Student: The target is ribosomal RNA small subunit methyltransferase A, from unclassified Candidatus Aminicenantes.

Target sequence: MIKTRRQILGQHFLHNRGILEKIVRAVDPGKNELVIEIGPGRGALTFSLAERAGRVVALERDGRLVPALRERAASNLEVIEADALRVSFQDIVDRHPGFEGRVKLAGNLPYSISSPLLFKVLERPELFSLCVFLLQKEFARRLCAQAGSKLFAPLSILVQNHFEARILFAVSPASFSPPPRVDSALVRLLKRKKPLAVPEDEAGYGLYLQAAFRQRRKTLWNNLAAAGFSRTSLQAAFLRLGLDSRLRAEALPAEGHARLFEVLSTTVPKRSNIP

Starting minibinder: MSEAFAALRRYARAVRRFYRRGGSEEEVDRIAREIDRAAERFPEVAERLRGLKRLLRELYGREAGWSEFYQLFPDRF

In silico complex, binder last:
Amino acid sequence: MIKTRRQILGQHFLHNRGILEKIVRAVDPGKNELVIEIGPGRGALTFSLAERAGRVVALERDGRLVPALRERAASNLEVIEADALRVSFQDIVDRHPGFEGRVKLAGNLPYSISSPLLFKVLERPELFSLCVFLLQKEFARRLCAQAGSKLFAPLSILVQNHFEARILFAVSPASFSPPPRVDSALVRLLKRKKPLAVPEDEAGYGLYLQAAFRQRRKTLWNNLAAAGFSRTSLQAAFLRLGLDSRLRAEALPAEGHARLFEVLSTTVPKRSNIP
Amino acid sequence: MSEAFAALRRYARAVRRFYRRGGSEEEVDRIAREIDRAAERFPEVAERLRGLKRLLRELYGREAGWSEFYQLFPDRF
């Protein structure tokens, strides 16, 4: 009884054919491309993707949906019963040689996995030429937010360093069965030819961003001071970069965060080459 | 950079290196002990250091990927 209610709460099946056609067009699958679909559900997108793509791999967590999908699957569609957060996208791509550089990721993502999945994409962003996700509208707005917005967040920075992120259109609850409580939006993540400024120390940069955005009502300076950056280091870095001490983290563009992190992380050069 | 943040950064890098290259159970245990000592020395980052230790063990058990590092960022997405 309790498990049945949890299963029901996570599934909203998109049924609007006009919206479905717009999503397939946004993915723009080609015969030389692999599309990985997350959460095919009843296959509303799945079979249209398979008609156009060279190969489709669909990851469905709900084992009850898998047999019907497989029964309808053409030879170029593989349905895997799996939790998308636990698979290796690299392993999937490796099993389909010849599609390297031409892999697209698509899905109607439940709210509970949207953030973890985006971070999972960031494990190997080079795997994907394009991601197209149907997300809750507020999450989509945060993902696509620019500096100066209260929605601008570490996820915005980390994803946008690797992908051009754009909301293509909103989708009302009426397009789903059962209707969700909030609007959705279709987001396109287009892989950049060259990432934006990404510090060499990615793990340290992640920790910096966490500190910088810890309390949005506080200034960037105060957040970093609370994380343990000395007043002397902050003074030197802010002066060098021309930053106002009243600046909030969401007002600083991604390039500014990368430069500030690198300045704060500067190691004193060794004197080994001095006679 | 504070000594506490430097410790957190050091062990985040060590766990990421382990994720990329793998390693033995002995190396996992060594890094875990070093993290425990750092957590004792730097209470202000101890919870995050313990989070890194848990991630290291989950990576060793192949129960998680590097993306779980970003789950150390509650309320930041």
């Amino acid at each position: 009884m309790i498990k049945t209610r949890r299963q029901i709460l996570g599934q909203h099946f998109l049924h609007n054919r006009g919206i479905l056609e717009k999503i397939v067009r946004a993915v723009d699958p080609g015969k030389n491309e692999l599309v990985i679909e997350i959460g095919p559900g009843r296959g509303a997108l799945t079979f249209s993707l398979a008609e156009r793509a060279g190969r489709v791999v669909a990851l469905e967590r709900d084992g009850r949906l898998v047999p019907a999908l497989r029964e309808r699957a053409a030879s170029n569609l593989e349905v895997i019963e799996a939790d998308a957060l636990r698979v290796s996208f690299q392993d999937i791509v490796d099993r389909h040689p010849g599609f390297e550089g031409r892999v697209k990721l698509a899905g109607n993502l439940p709210y509970s996995i949207s953030s973890p999945l985006l971070f999972k994409v960031l494990e190997r962003p080079e795997l994907f030429s394009l991601c197209v996700f149907l997300l809750q509208k507020e999450f989509a707005r945060r993902l696509c937010a620019q500096a100066g917005s209260k929605l601008f967040a570490p996820l915005s920075i980390l994803v946008q360093n690797h992908f051009e992120a754009r909301i293509l259109f909103a989708v009302s609850p009426a397009s789903f069965s059962p209707p969700p409580r909030v609007d959705s939006a279709l987001v396109r993540l287009l892989k950049r030819k060259k990432p934006l400024a990404v510090p060499e120390d990615e793990a340290g940069y992640g920790l910096y961003l966490q500190a910088a955005f810890r309390q949005r009502r506080k200034t960037l300076w105060n957040n970093l001071a609370a994380a343990g950056f000395s007043r002397t280091s902050l003074q030197a870095a802010f002066l060098r970069l021309g930053l106002d001490s009243r600046l909030r983290a969401e007002a600083l563009p991604a390039e500014g965060h990368a430069r500030l992190f690198e300045v704060l992380s500067t190691t004193v050069p060794k004197r080994s080459n001095i006679p | 950079m504070s000594e506490a943040f430097a410790a957190l950064r050091r062990y985040a890098r060590a766990v990421r290196r382990f994720y990329r290259r793998g390693g033995s159970e002995e190396e996992v245990d060594r890094i875990a002990r070093e993290i425990d000592r750092a957590a004792e020395r730097f209470p202000e980052v101890a919870e995050r250091l313990r989070g890194l230790k848990r991630l290291l063990r989950e990576l060793y058990g192949r129960e998680a990927g590097w993306s779980e590092f970003y789950q150390l960022f509650p309320d930041r997405f």

Tutor: The structures and binding effects are all computed, not measured, and may be mistaken.

Student: The first step makes four replacements in the binder: R16K, R48K, E63F and R76E. What do the original residues touch?

Tutor: On the target, R16 forms a salt bridge with E202, R48 hydrogen-bonds to Q210, and E63 grazes R86. R48 and R76 both lie near the like-charged R214. The set is predicted to diminish binding greatly, leaving no reliable pose. R76E might seem to relieve repulsion, but its effect can't be separated from the others.

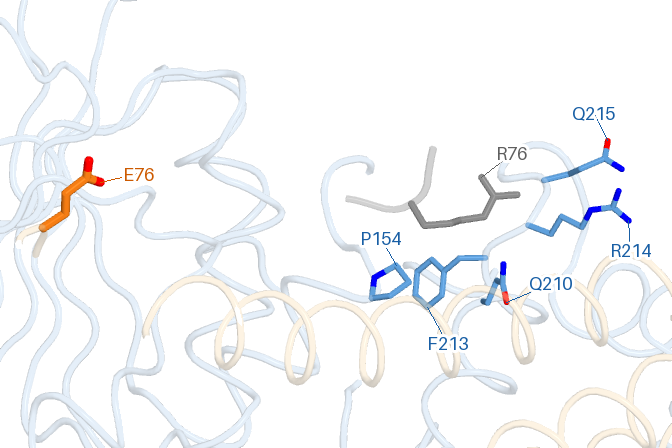
Binder replacement R76E, overlaid on the earlier pose near P154, Q210 and R214, with the old side chain gray, the new one orange and target residues blue. Here and below, any dashes link polar atoms that lie close in one sampled model; some don't hold up in repeat predictions, and the text doesn't count them.

Student: What about L8F, R48A, E63F and F69H, again from the starting design?

Tutor: Besides positions 48 and 63, this changes L8 in helix 1 and F69 in helix 4. Both rest against the target's L207, and F69 also meets A203. A large drop in binding is predicted, with no dependable placement. Altering the shape and polarity of the cover over L207 may be costly.

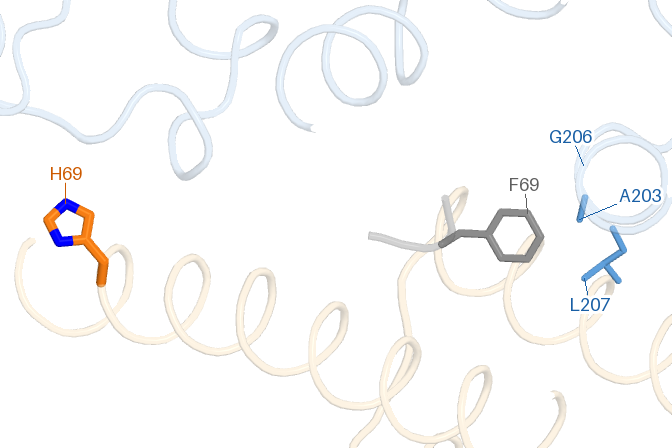
F69H overlaid on the earlier pose, beside the target's A203, G206 and L207.

Student: And L8F with only F77Y?

Tutor: L8 contacts the target's L207, while the terminal F77 makes a backbone hydrogen bond with its R142. This pair is predicted to diminish binding sharply, and the pose becomes uncertain. A ring at position 8 may crowd the interface, though L8F never appears alone.

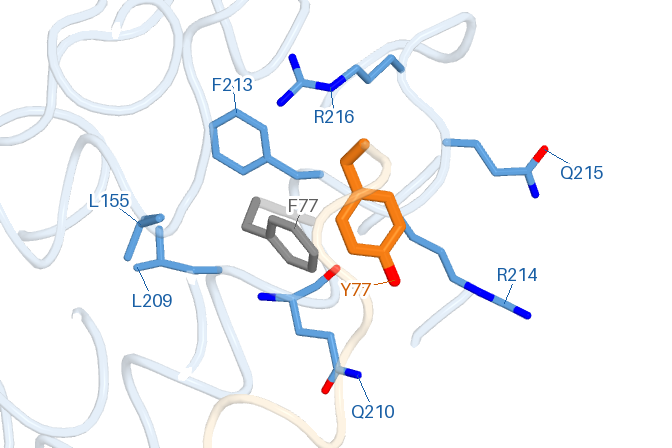
F77Y overlaid on the earlier pose, near the target's Q210, F213 and R214.

Student: How does the combination F5M, R9E, L72N and F77Q fare?

Tutor: F5 lies against the target's L207 and F229, R9 pairs with its D201, and F77 bonds to its R142. L72 has no lasting partner. Predicted binding is greatly diminished, with no trustworthy pose. R9E would put an acid beside an acid, one plausible cause among several.

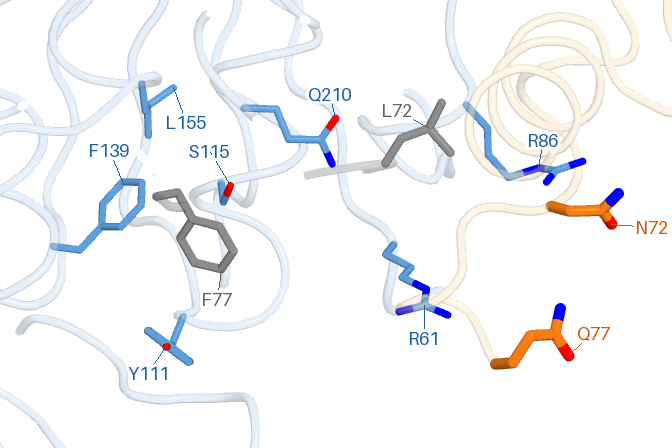
F77Q and L72N overlaid on the earlier pose, with target residues including Y111, S115 and Q210.

Student: What does Y19W do on its own?

Tutor: Y19, in helix 1, only brushes the target's E123. The replacement is predicted to boost binding, so this becomes the working design. W19 settles against E123, probably because its larger ring system reaches further over that side chain.

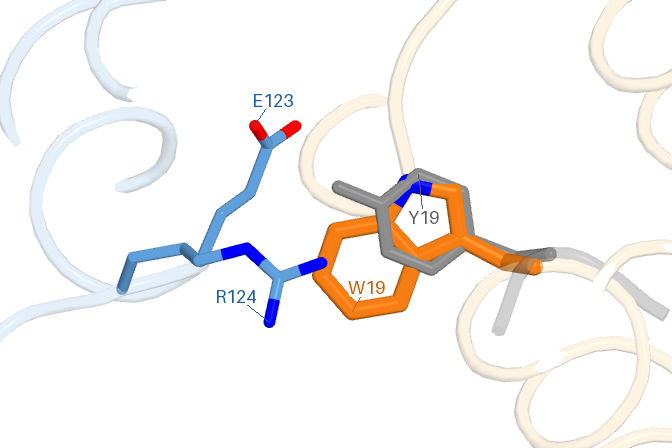
Y19W beside the target's E123 and R124.

Student: The next step adds F5Y, Q71M, P74L and F77Q. Where do those sit?

Tutor: F5 covers the target's L207 and F229. In helix 4, Q71 skims the target's P116 and F119, and P74 hardly reaches its R214. F77 now lies against its F119, P154, L158 and Q210. Together they are predicted to boost binding, and all four join the working design.

Y5 hydrogen-bonds to the backbone of the target's Y208 and touches A227 and F229. M71 lies on the target's S115, P116 and F119, L74 on P154, L209 and Q210, and Q77 on P154 and F213. The binder's A12 also gains contact with L207, and its D75 bonds to S115. Methionine and leucine plausibly fill this largely nonpolar surface better, but the credit belongs to the group.

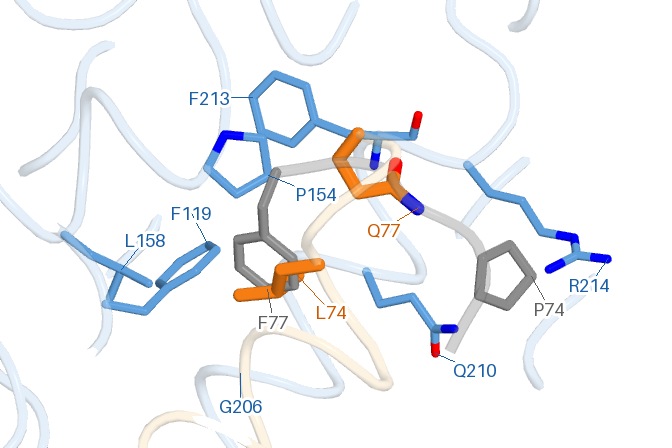
F77Q and P74L among target residues including F119, P154, Q210 and F213.

Student: What happens with R9Y?

Tutor: Here R9 has a salt bridge with the target's D201 and a hydrogen bond to its S265. Binding is predicted to stay about the same, so the working design keeps R9. Y9 leans on the target's G204 and L207 and bonds to the Y208 backbone, while the binder's Y5 loses that bond and its contact with F229. Gains and losses seem to cancel.

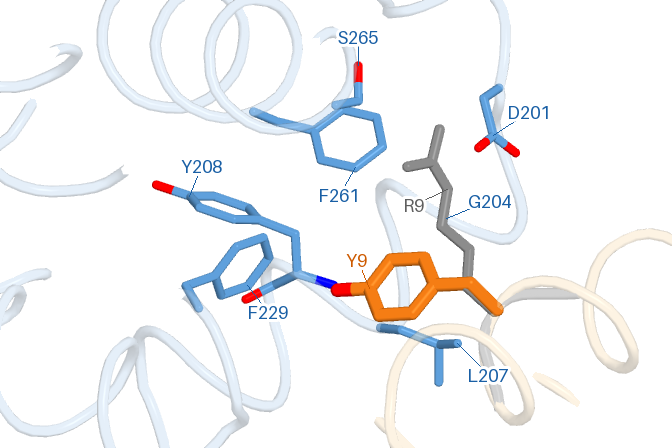
R9Y with the target's D201, G204, L207 and Y208.

Student: And L8V, A12V, R48A and Q77E together?

Tutor: L8 and A12 both touch the target's L207, R48 bonds to its Q210, and Q77 meets its P154 and F213. The prediction is for greatly diminished binding, without a credible pose. Valine is less comfortable in a helix than leucine or alanine and could spoil the fit around L207, but no replacement is isolated.

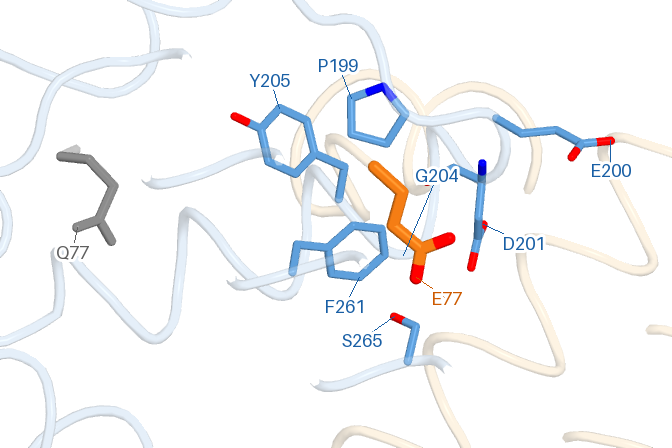
Q77E overlaid on the earlier pose, with target residues including E200, D201 and F261.

Student: Does E26A matter?

Tutor: E26, in helix 2, has no regular contact with the target. Predicted binding is essentially unchanged, and the replacement is not kept. A26 stays clear of the target too, which fits the lack of effect.

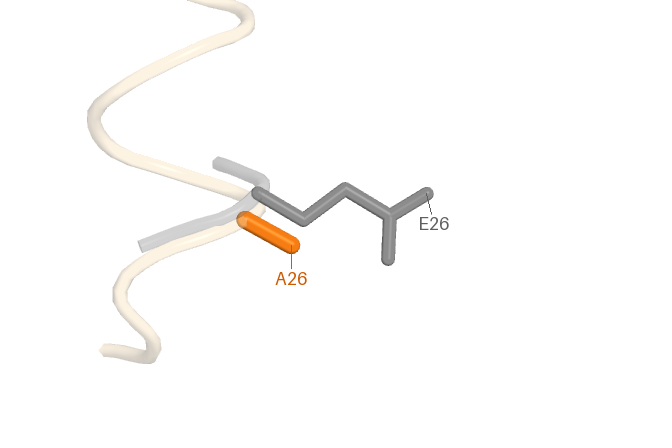
E26A, with no target residue close enough to be drawn.

Student: What about W19Y with F69L?

Tutor: W19 rests on the target's E123, and F69 on its A203 and L207. The pair is predicted to diminish binding severely, and no convincing pose emerges. Tyrosine at 19 allows a pose in the starting design, so suspicion falls on losing the ring at 69, although undoing Y19W probably contributes.

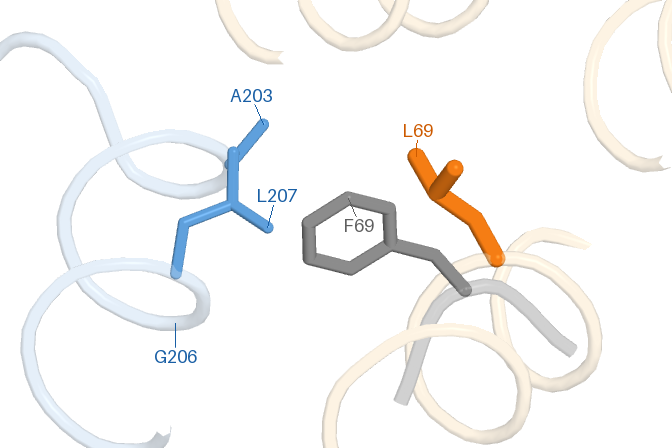
F69L beside the target's A203, G206 and L207.

Student: What comes of G61R?

Tutor: G61, in helix 3, makes no steady contact with the target. A boost in binding is predicted, and the binder's R61 enters the working design. It finds no partner either, so the contacts don't explain the gain. Arginine might steady the helix better than glycine, but that is conjecture.

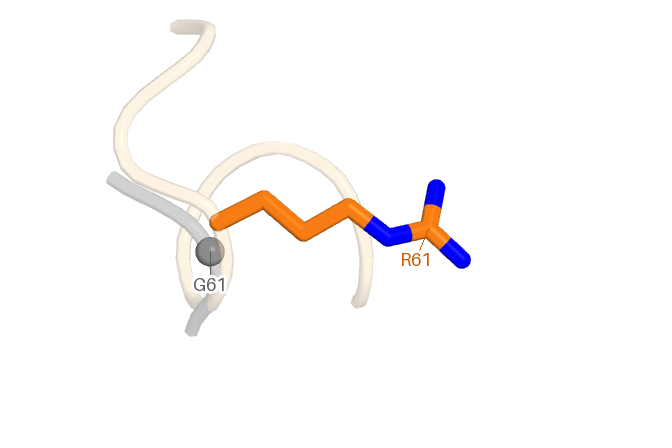
G61R, with no target residue near enough to show.

Student: How do Y5P and Q77P turn out?

Tutor: Y5 bonds to the target's Y208 backbone and touches A227 and F229, while Q77 sits against its P154 and F213. They are predicted to diminish binding greatly, leaving the placement unresolved. Proline at 5 removes both ring and hydroxyl and may distort helix 1, though Q77P could share the blame.

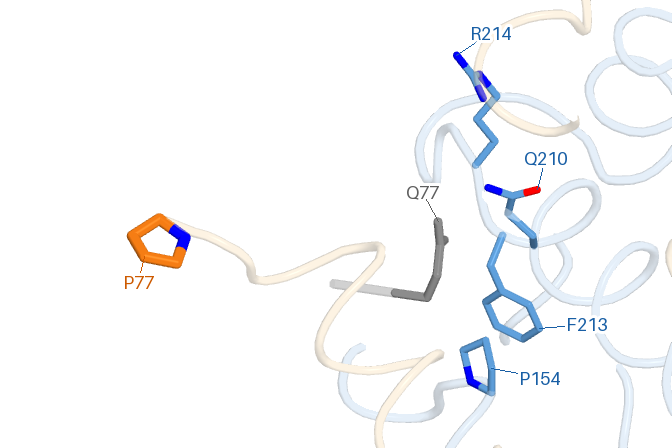
Q77P overlaid on the earlier pose, near the target's P154, Q210 and F213.

Student: And Y5F alone?

Tutor: That removes the hydroxyl from the ring that contacts the target's Y208, A227 and F229. It is predicted to diminish binding, so Y5 stays. F5 lies on the target's L207 and F229 with no hydrogen bond, and the binder's S2 and A12 lose their packing against G228 and L207, respectively. The hydroxyl seems to help position helix 1 in this design.

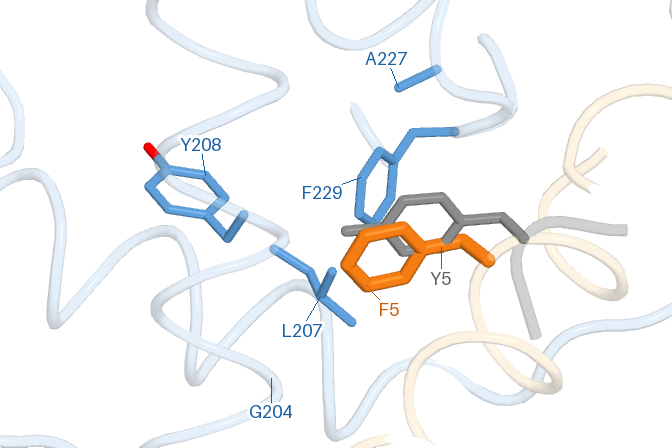
Y5F with the target's L207, Y208, A227 and F229.

Student: What does W19T do?

Tutor: W19 now spans the target's E123 and R124. Binding is predicted to diminish greatly, so tryptophan remains. T19 has no stable contact, and the binder's R16 stops packing against the target's E202 and A203. New polar links from the binder's R20 and Y70 to E202 apparently don't compensate. Tryptophan outranks both tyrosine and threonine here, suggesting that reach and a broad flat surface matter.

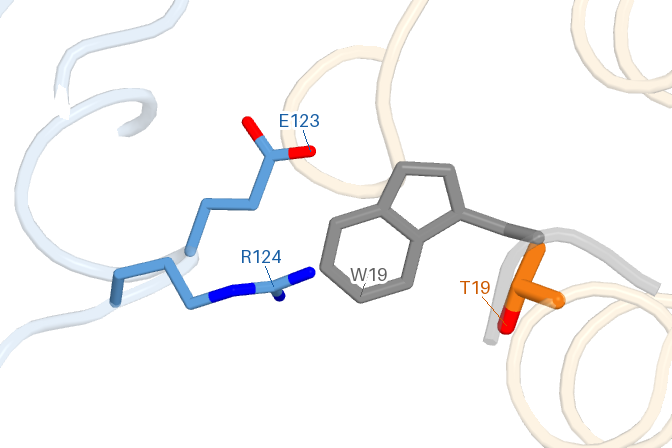
W19T beside the target's E123 and R124.

Student: What about W66R and L74Y, both in helix 4?

Tutor: W66 touches the target's E123 and A203 and makes a backbone hydrogen bond with E123. L74 nestles against its P154, L209 and Q210. The model predicts heavily diminished binding and offers no firm pose. Arginine may be a poor substitute for the tryptophan's surface, or tyrosine may be too bulky at 74.

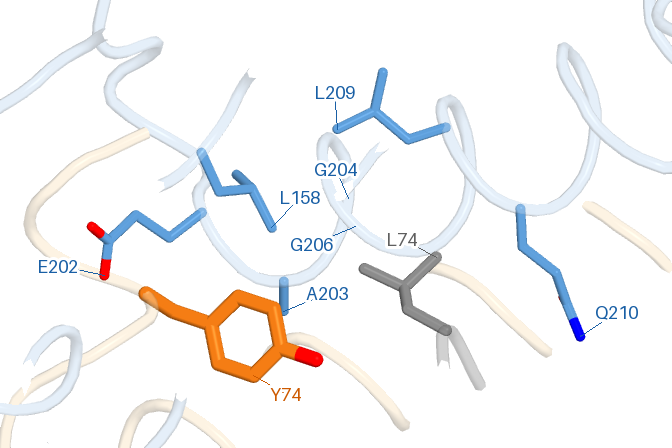
L74Y overlaid on the earlier pose, near the target's L158, L209 and Q210.

Student: This step combines R9Y and R48A. What do the two arginines contribute?

Tutor: R9 pairs with the target's D201. R48, in helix 3, bonds to its Q210 but sits near the positive R214. The combination is predicted to boost binding, and both enter the working design. Y9 contacts the target's G204, L207 and F261 and takes over the Y208 backbone bond from Y5, which shifts from F229 toward G228. A48 has no steady contact.

Since R9Y alone is neutral, relieving repulsion with R214 is a reasonable explanation. However, that comparison precedes G61R, and R48A never appears alone. The earlier losses involving R48A may well come from its companion replacements.

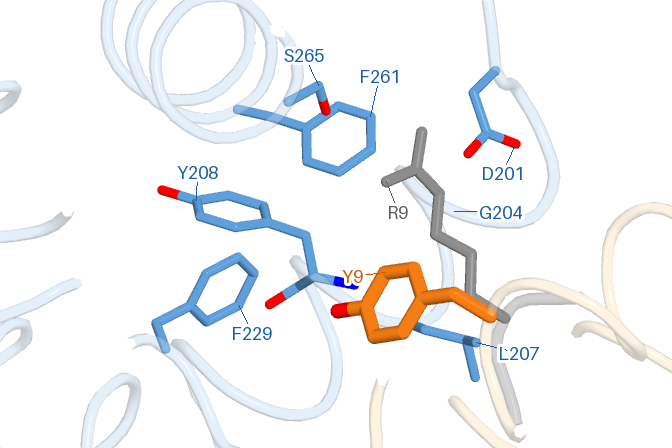
R9Y with the target's G204, L207, Y208 and F261.

Student: And S67K?

Tutor: S67, in helix 4, tucks against the target's F119, K120 and E123, and hydrogen-bonds to E123 through both backbone and side chain. This single replacement is predicted to diminish binding drastically, with no reliable pose remaining. Lysine is probably too long for the space, and it trades the hydroxyl for a positive charge near K120.

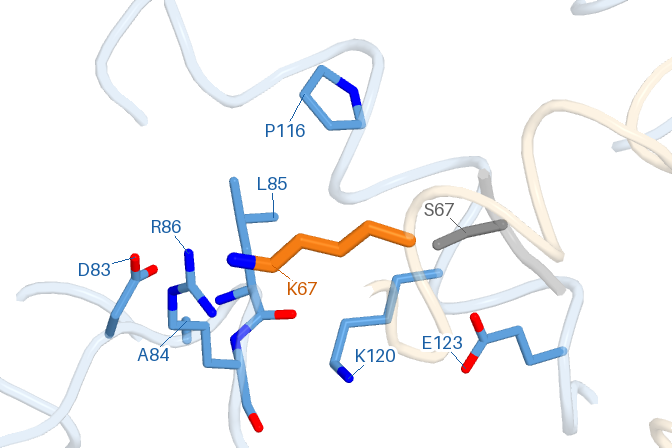
S67K overlaid on the earlier pose, near the target's P116, K120 and E123.

Student: Which design is best overall, and what does this target want from a binder?

Tutor: The best carries F5Y, R9Y, Y19W, R48A, G61R, Q71M, P74L and F77Q. It is predicted to bind far better than the starting design, with a confidently modelled interface.

Final sequence: MSEAYAALYRYARAVRRFWRRGGSEEEVDRIAREIDRAAERFPEVAEALRGLKRLLRELYRREAGWSEFYMLFLDRQ

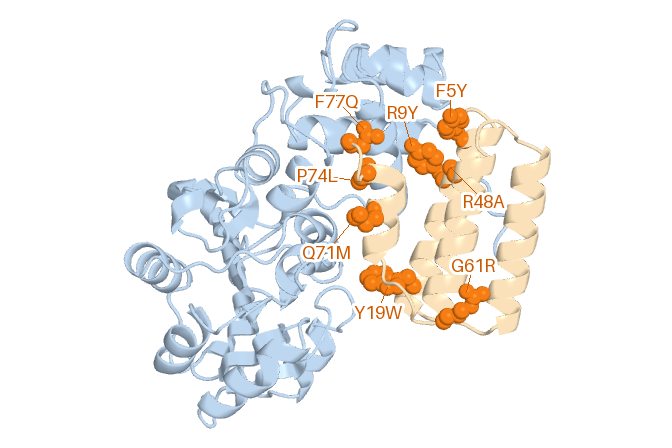
The whole final complex, with the target pale blue, the binder pale orange and side chains that differ from the start as orange spheres.

Tutor: The predictions favor nonpolar cover over the target's L207, supplied by the binder's L8, Y9, A12, F69 and F73, and a tyrosine in helix 1 bonding to the target's Y208 backbone. The binder's Y70, M71 and L74 cover the patch formed by the target's F119, P116, P154 and L158. Around the target's E123, the predictions favor a large aromatic at binder position 19 and a small serine at 67, with W66 alongside. The binder's R13 and R16 complement the acidic D201 and E202. Alanine at 48 and arginine at 61 are also favored, for less certain reasons.

The clearest things to avoid are a small residue at 19, lysine at 67, and removing the hydroxyl that holds Y208. Changes at 8, 66 and 69, an acid at 9 and proline at 5 also look risky, though each accompanies other replacements, so none carries the predicted loss for certain.